The starting design is an antibody Fv that sits across a bacterial KTSC domain-containing protein, with both chains making contact. All structures and binding effects here are computed and would need confirming at the bench.

Target: MTNWTESPESSNITRFGYDEASQVLFVEFKNGSVYQYFDVPSTLFEQMKAAPSKGGFLAQNIKGTYRYART

Starting design: VH: QVELVQSGAEVKKPGESLKISCKGSGYNFDPGGLGWVRQAPGKGLEWMGIIYPYSGDTRYSPSFQGQVTISADKSISTAYLQWSSLKASDTAMYYCATLVYPGLAFDYWGQGTLVTVSS VL: DIALTQPASVSGSPGQSITISCTGTSSDVGAGFAVSWYQQHPGKAPKLMIYDVDLRASGVSNRFSGSKSGNTASLTISGLQAEDEADYYCSSWDRSLKVSVFGGGTKLTVL

Here is the predicted structure of the unmutated complex.
Amino acid sequence: MTNWTESPESSNITRFGYDEASQVLFVEFKNGSVYQYFDVPSTLFEQMKAAPSKGGFLAQNIKGTYRYART
Amino acid sequence: QVELVQSGAEVKKPGESLKISCKGSGYNFDPGGLGWVRQAPGKGLEWMGIIYPYSGDTRYSPSFQGQVTISADKSISTAYLQWSSLKASDTAMYYCATLVYPGLAFDYWGQGTLVTVSS
Amino acid sequence: DIALTQPASVSGSPGQSITISCTGTSSDVGAGFAVSWYQQHPGKAPKLMIYDVDLRASGVSNRFSGSKSGNTASLTISGLQAEDEADYYCSSWDRSLKVSVFGGGTKLTVL
Repeated sequence: MTNWTESPESSNITRFGYDEASQVLFVEFKNGSVYQYFDVPSTLFEQMKAAPSKGGFLAQNIKGTYRYART
Repeated sequence: QVELVQSGAEVKKPGESLKISCKGSGYNFDPGGLGWVRQAPGKGLEWMGIIYPYSGDTRYSPSFQGQVTISADKSISTAYLQWSSLKASDTAMYYCATLVYPGLAFDYWGQGTLVTVSS
Repeated sequence: DIALTQPASVSGSPGQSITISCTGTSSDVGAGFAVSWYQQHPGKAPKLMIYDVDLRASGVSNRFSGSKSGNTASLTISGLQAEDEADYYCSSWDRSLKVSVFGGGTKLTVL
């Protein structure tokens, strides 16, 4: 089971999680959709956890760079 | 839930400066990204650039790099589009829009600001 | 200055299906799933219809569907109605430049 980090302060993200073995970042959005971002380094996940804006970090560093699928 | 309210229409002369605004409401100003779109009269949509509010970083379409400045003030949930010296060819409708959905699409749009630059 | 290629106009009769194409390059339309479609009625702001190639925005009728093959994306409107008459724009993220680009727009005429 993916260890989820809740993101209640974000207007867009409910929670996100990371599977270190597969290097997949999971993001659950407020509209209920779950996206998988592939080949995301664990260091980038750690940076996201520390970011003051999870939505901003995702938009700038993840969405346009990594391939993704919808669950 | 997200609303974007833009500043009112502007009538300017060539050479004048201008700063128009886009204020978000109904949420923390954390949209993931806020962009500006130009539409000249009778023409199509042109992607101008985006600001990522959490870092303040901007990206511009090559056609607009150096032509305008995009900025934001997070304390009042407002983004700006600014010209140092307007040209007649800047006459257009200008929209702001957010990246709030999971994709990279513009999901919420402001009502537009008409800028008219004429002698 | 590079716009995605769309037909300038398309037309159809009420009840028919029509398709609008959007052709780009391997760095934008061909580079992933970040393709979207916008509807614009005269005097109004654009409205997001489809994002991520084939997902409908909230409140958008299931008569609107999207698809992509290679460097070409398509918007299909089935059961055409008078209110569908509008301008339609595609947009795609360019993974190389990390900016978006719009298509040139398509005027849809019903009947």

Numbering is sequential along each chain, and residues not marked heavy or light are the target's. CDR-H1 lies by the Ser11 loop, CDR-H2 covers helical Gln60, and CDR-H3 reaches Lys63, Phe29 and Tyr35. The light chain follows Gly64 through Arg70.

## Candidate 1

Heavy Asn28Val + heavy Tyr52Arg + light Tyr51Phe changes residues that respectively graze Ser11, rest on Ala59 and Gln60, and brush Asn31 and Tyr35. The variant is expected to fall far short of the best design so far. No reliable pose emerges to explain why.

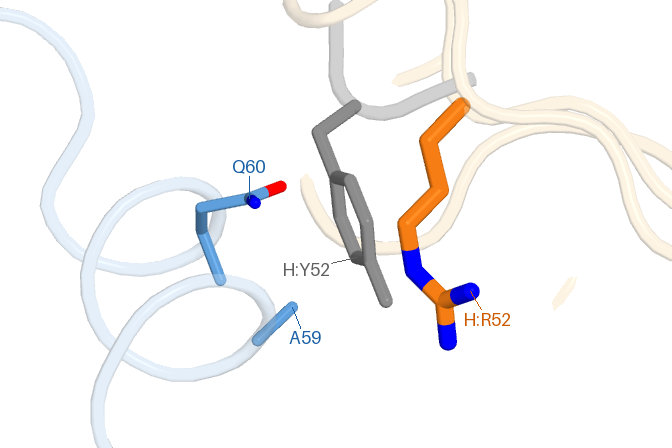
Heavy Tyr52Arg beside Ala59 and Gln60, with the old side chain gray, the new orange and target residues blue. The close-ups each come from a single predicted structure, whose polar contacts are dashed; some don't hold up in repeat predictions, and the text doesn't count them.

## Candidate 2

Heavy Gly32Trp + heavy Asp57Thr + light Leu55Gln replaces a glycine skimming Gly55, Gly56 and Ala59, a hydrogen-bond partner of Gln60, and a leucine against Arg70. Predicted affinity decreases. The pose is uncertain, though tryptophan may crowd the helix.

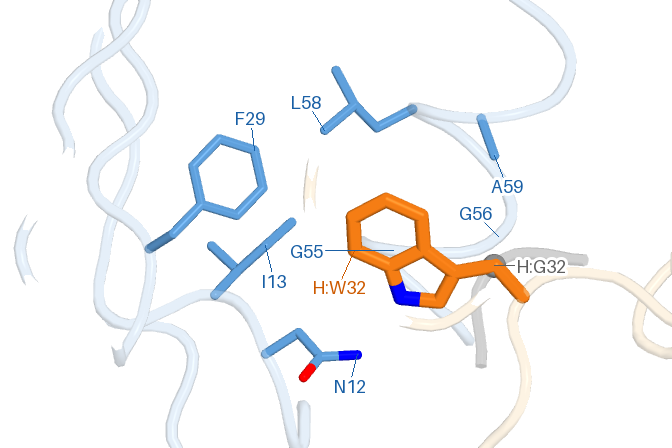
Heavy Gly32Trp near Gly55, Gly56 and Ala59.

## Candidate 3

In heavy Pro31Asp + heavy Val100Leu, the outgoing proline has no lasting contact and the valine meets Asn12. This variant is predicted to be strongly affinity-enhancing and is carried forward. The aspartate hydrogen-bonds to Ser11 and Ser53, while the leucine keeps a backbone bond to Asn12. Bridging two polar loops probably helps, though neither edit is tested alone.

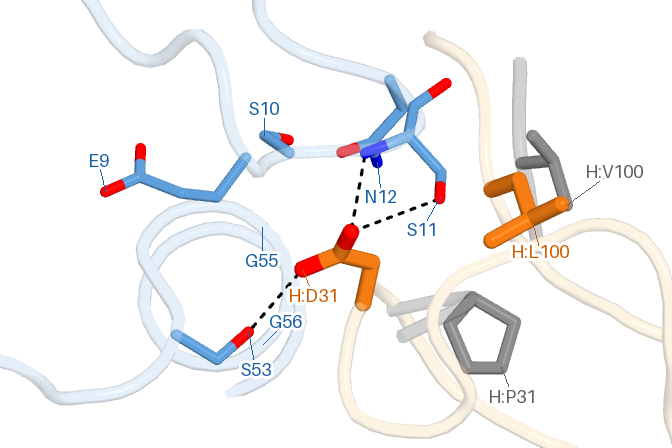
Heavy Pro31Asp + heavy Val100Leu by Ser11, Asn12 and Ser53.

## Candidate 4

Heavy Leu104Pro + light Ala34Met alters a leucine lying on Lys63 and Gly64 and an alanine whose backbone bonds to Tyr68. The pair makes for a worse predicted binder. Methionine leans on Tyr68, but proline leaves the helix, which may be the greater cost.

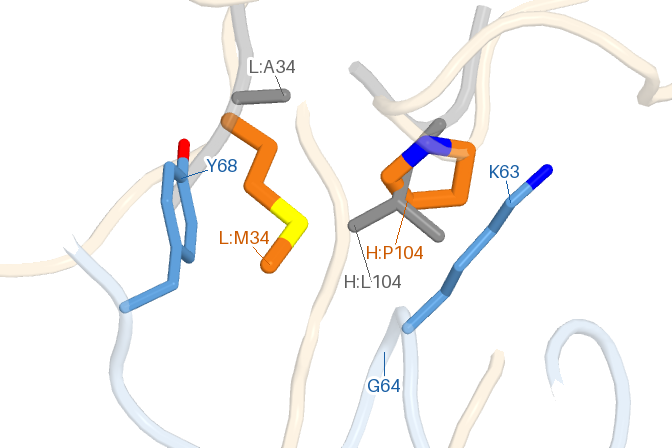
Heavy Leu104Pro + light Ala34Met with Lys63, Gly64 and Tyr68.

## Candidate 5

Heavy Asp30Arg + heavy Gly32Asn + heavy Pro102Lys edits residues bonded through their backbones to Ser53 and Gly55, and a proline seated on Phe29 and Tyr35. Binding is expected to fall far below the best design so far. Asparagine bonds to Asn12, but arginine only brushes Ser53 and lysine Tyr35. A charged side chain probably suits that aromatic patch poorly.

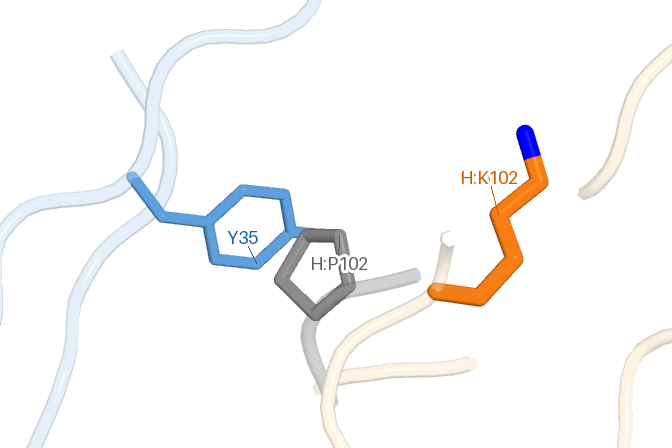
Heavy Pro102Lys near Tyr35, with the old binder laid onto the new pose.

## Candidate 6

Heavy Tyr101Leu + light Phe33Leu removes one ring touching Ser11, Asn12 and Asn31, and another against Gly64 and Tyr66 through Tyr68. Computed affinity is roughly maintained, and the edits are not kept. The heavy leucine retains the backbone bond to Lys63 and the light one still meets Tyr68, suggesting neither ring is essential.

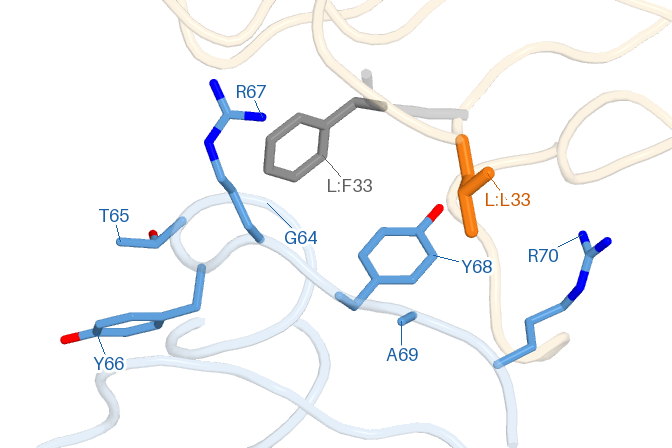
Light Phe33Leu along Gly64 through Arg70.

## Candidate 7

Heavy Asp30Tyr + heavy Pro102Leu changes the backbone partner of Ser53 and the proline on Phe29 and Tyr35. The variant is modelled as affinity-lowering. Tyrosine keeps the bond and adds one to Gly56, but leucine scarcely reaches Asn31 and Tyr35, perhaps fitting less snugly than the compact ring.

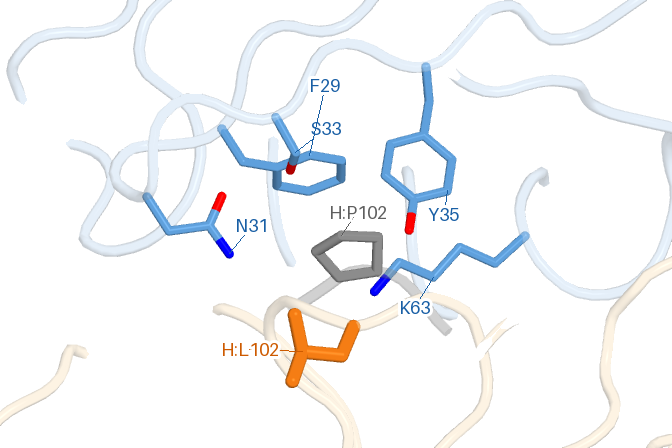
Heavy Pro102Leu by Phe29, Asn31 and Tyr35.

## Candidate 8

Heavy Tyr52Arg + heavy Tyr54Leu replaces the rings covering Pro52, Ser53 and the helix around Gln60. This makes for a much worse predicted binder. Arginine holds Ala59 and Gln60, but leucine gives up Pro52, Phe57 and Gln60, suggesting that this surface prefers broad aromatic cover.

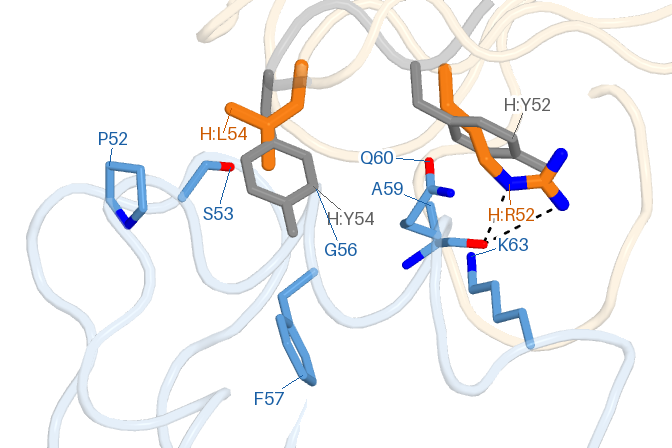
Heavy Tyr52Arg + heavy Tyr54Leu with Pro52, Phe57, Ala59 and Gln60.

## Candidate 9

Heavy Ser55Tyr + light Phe33Asn + light Asp54Gly alters a hydrogen bond to Gln60, packing around Tyr68 and a salt bridge to Arg70. The variant is expected to bind less well than the best design so far. Tyrosine meets Phe57 and Gln60, and asparagine bonds to the Tyr68 backbone. However, the salt bridge disappears and heavy Tyr54 loses Gly56 and Phe57, either of which could matter.

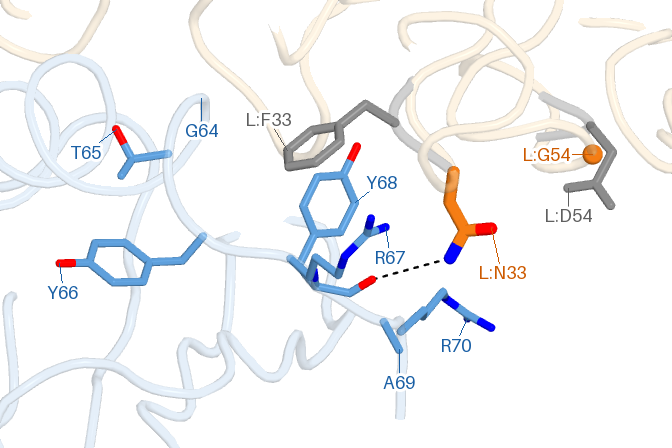
Light Phe33Asn + light Asp54Gly beside Tyr68 and Arg70.

## Candidate 10

Heavy Leu100Pro + heavy Pro102Asn changes the backbone partner of Asn12 and the proline on the aromatic patch. Predicted affinity drops sharply. The Asn12 bond goes, plausibly because proline lacks an amide hydrogen, and asparagine keeps Phe29 but loses Tyr35.

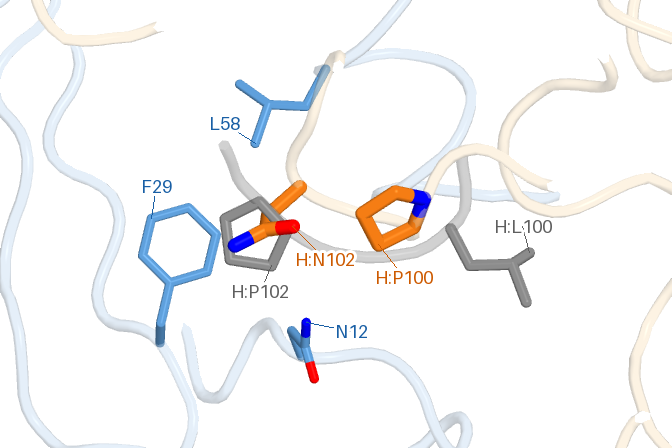
Heavy Leu100Pro + heavy Pro102Asn near Asn12 and Phe29, with the old binder laid onto the new pose.

## Candidate 11

Heavy Asp31Thr + light Trp93Leu replaces the bridge between Ser11 and Ser53 and an indole bonded to the Gly64 backbone. The variant is computed to be strongly affinity-lowering. Threonine touches Ser11 and Asn12, and leucine Gly64, but packing apparently cannot replace the hydrogen bonds.

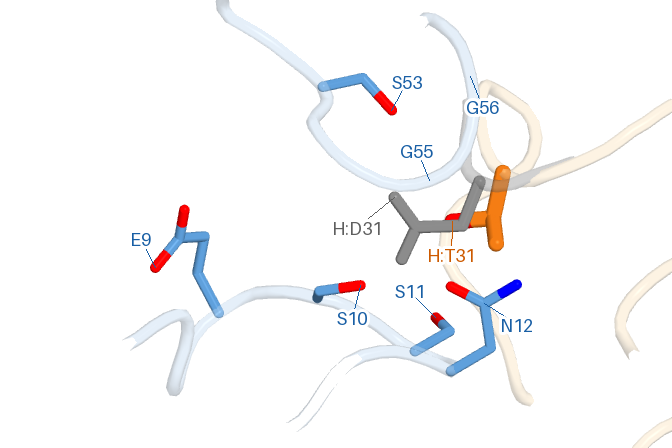
Heavy Asp31Thr among Ser11, Asn12 and Ser53.

## Candidate 12

Heavy Asp31Leu + heavy Leu104Glu changes that same bridge and the leucine on Lys63 and Gly64. The result is a far worse predicted binder. Without a dependable pose, mismatched polarity at these sites is only a guess.

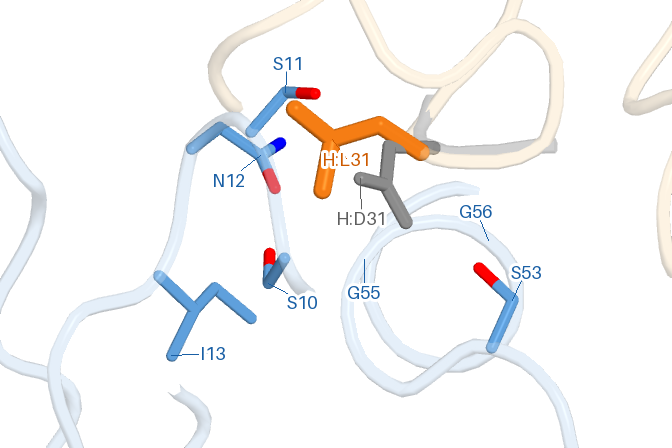
Heavy Asp31Leu near Ser11 and Ser53, laid onto the earlier design's pose.

## Candidate 13

Heavy Asn28Tyr + heavy Leu99Asn + heavy Tyr101Leu edits a backbone partner of Ser11, a leucine without steady contact, and the ring on Asn12 and Asn31. The variant is expected to surpass the best design so far in binding, and replaces it. The new tyrosine rests on Ser53, asparagine hydrogen-bonds to Lys63, and leucine keeps its backbone bond there. The first two seem likelier contributors, since the third edit was part of a neutral pair in candidate 6.

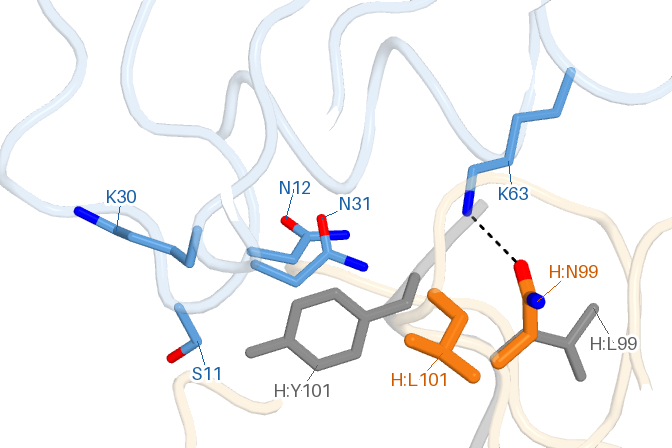
Heavy Leu99Asn + heavy Tyr101Leu with Asn12, Asn31 and Lys63.

## Candidate 14

Heavy Tyr28Asn + heavy Leu104Pro + light Phe33Leu changes side chains lying on Ser53, on Lys63 and Gly64, and on Tyr68. Modelled affinity decreases steeply. The light leucine holds Tyr68, but asparagine loses Ser53 and proline leaves the helix. Heavy Gly103 also loses its Lys63 bond, so proline may distort CDR-H3.

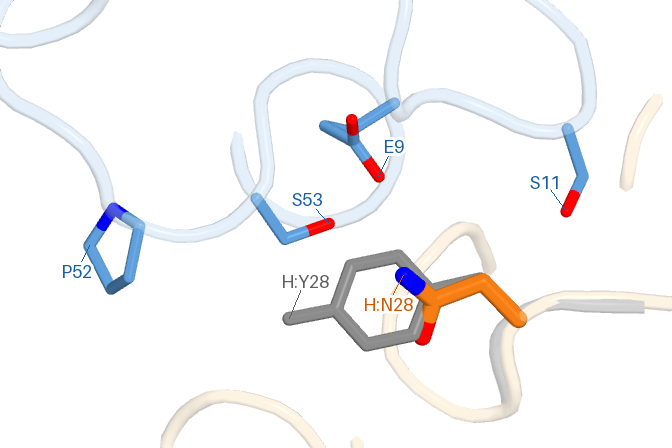
Heavy Tyr28Asn beside Ser11 and Ser53.

## Candidate 15

Heavy Asp31Val + heavy Pro102Ser replaces the aspartate now bonded to Ser10, Ser11 and Ser53, and the proline on Phe29 and Tyr35. The variant is predicted to be strongly affinity-lowering. Serine keeps the packing and bonds to Tyr35 and Tyr37, while valine merely rests on Asn12 and Gly55. Losing the aspartate's bonds or the proline's stiffness could explain it.

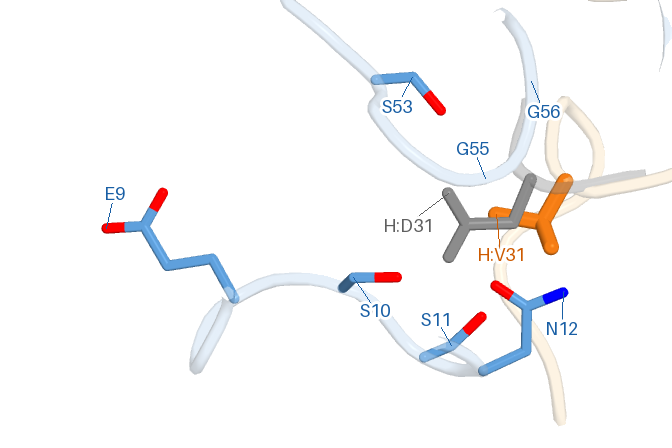
Heavy Asp31Val among Ser10, Ser11 and Ser53.

## Candidate 16

Heavy Asn99Glu + heavy Pro102Ala + light Arg95Asp alters a partner of Lys63, the same proline, and an arginine bonded to the Thr65 and Tyr66 backbones. This makes for a much worse binder in the prediction. Alanine keeps the aromatic contacts, but neither acid forms a salt bridge despite nearby Lys63 and Arg67. The lost hydrogen bonds probably contribute.

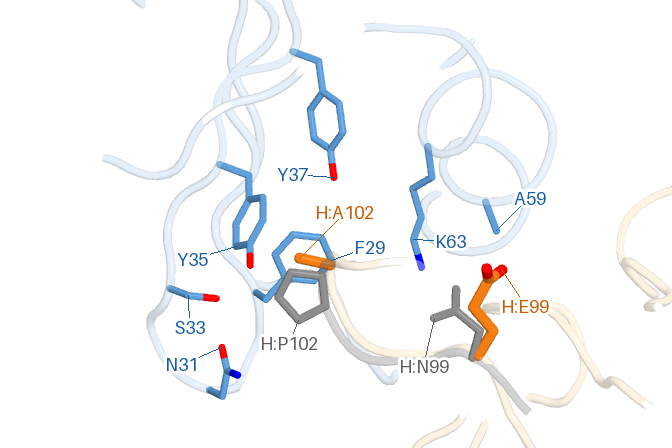
Heavy Asn99Glu + heavy Pro102Ala with Phe29, Tyr35 and Lys63.

## Candidate 17

Heavy Gly33Ile + heavy Ser55Gln changes a glycine just reaching Ala59 and a serine bonded to Gln60. The variant is expected to bind better than the best design so far, and is kept. Isoleucine settles on Ala59, glutamine bonds to Gln60 through its own backbone, and heavy Tyr54 and heavy Asp57 gain packing there. Closer cover of the helix is the likely benefit.

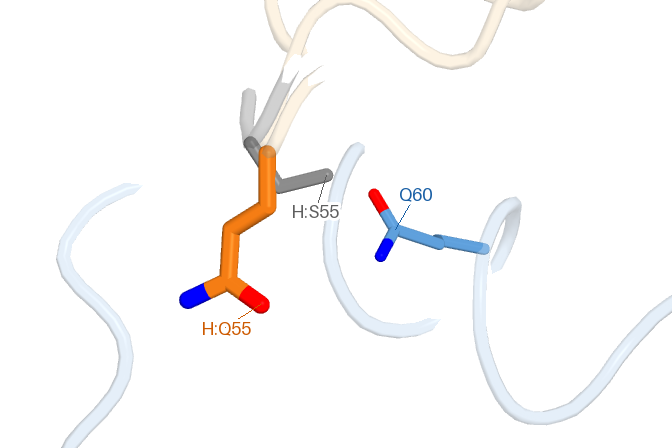
Heavy Ser55Gln beside Gln60.

## What the predictions favor

Candidate 17 is the overall best, predicted to bind far better than the start. Its edits are all in the heavy chain: Asn28Tyr + Pro31Asp + Gly33Ile + Ser55Gln + Leu99Asn + Val100Leu + Tyr101Leu.

Final design: VH: QVELVQSGAEVKKPGESLKISCKGSGYYFDDGILGWVRQAPGKGLEWMGIIYPYQGDTRYSPSFQGQVTISADKSISTAYLQWSSLKASDTAMYYCATNLLPGLAFDYWGQGTLVTVSS VL: DIALTQPASVSGSPGQSITISCTGTSSDVGAGFAVSWYQQHPGKAPKLMIYDVDLRASGVSNRFSGSKSGNTASLTISGLQAEDEADYYCSSWDRSLKVSVFGGGTKLTVL

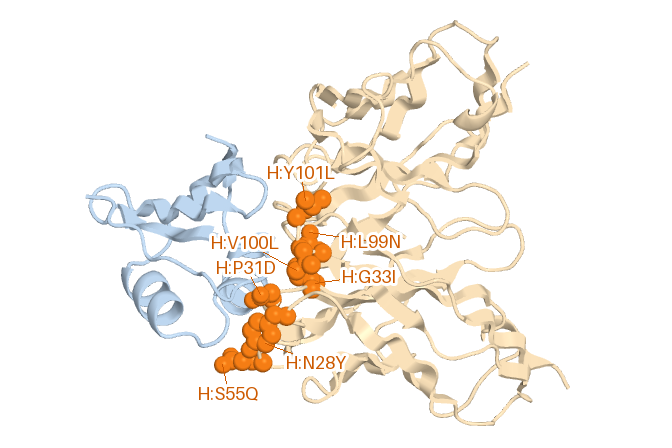
The final complex, with the target pale blue, the binder pale orange and side chains differing from the start as orange spheres.

Because edits always come in groups, preferences at single positions are inferences. The predictions favor short polar side chains at two anchors: heavy Asp31 between the target's serine loops, and heavy Asn99 at Lys63, supported by CDR-H3 backbone bonds. Around them they favor close packing, with heavy Tyr28 on Ser53, heavy Pro102 on the aromatic patch, and heavy-chain Ile33, Tyr52, Tyr54 and Leu104 along the helical surface. Light Trp93 and light Arg95 bond to exposed backbone, light Asp52 to Tyr35 and Tyr68, and light Asp54 pairs with Arg70.

Leucine appears tolerated at heavy 101 and light 33. The predictions disfavor variants that replace heavy Asp31, heavy Pro102 or the CDR-H2 tyrosines, enlarge heavy Gly32, put proline at heavy 100 or 104, or add acids simply because a positive target residue lies nearby.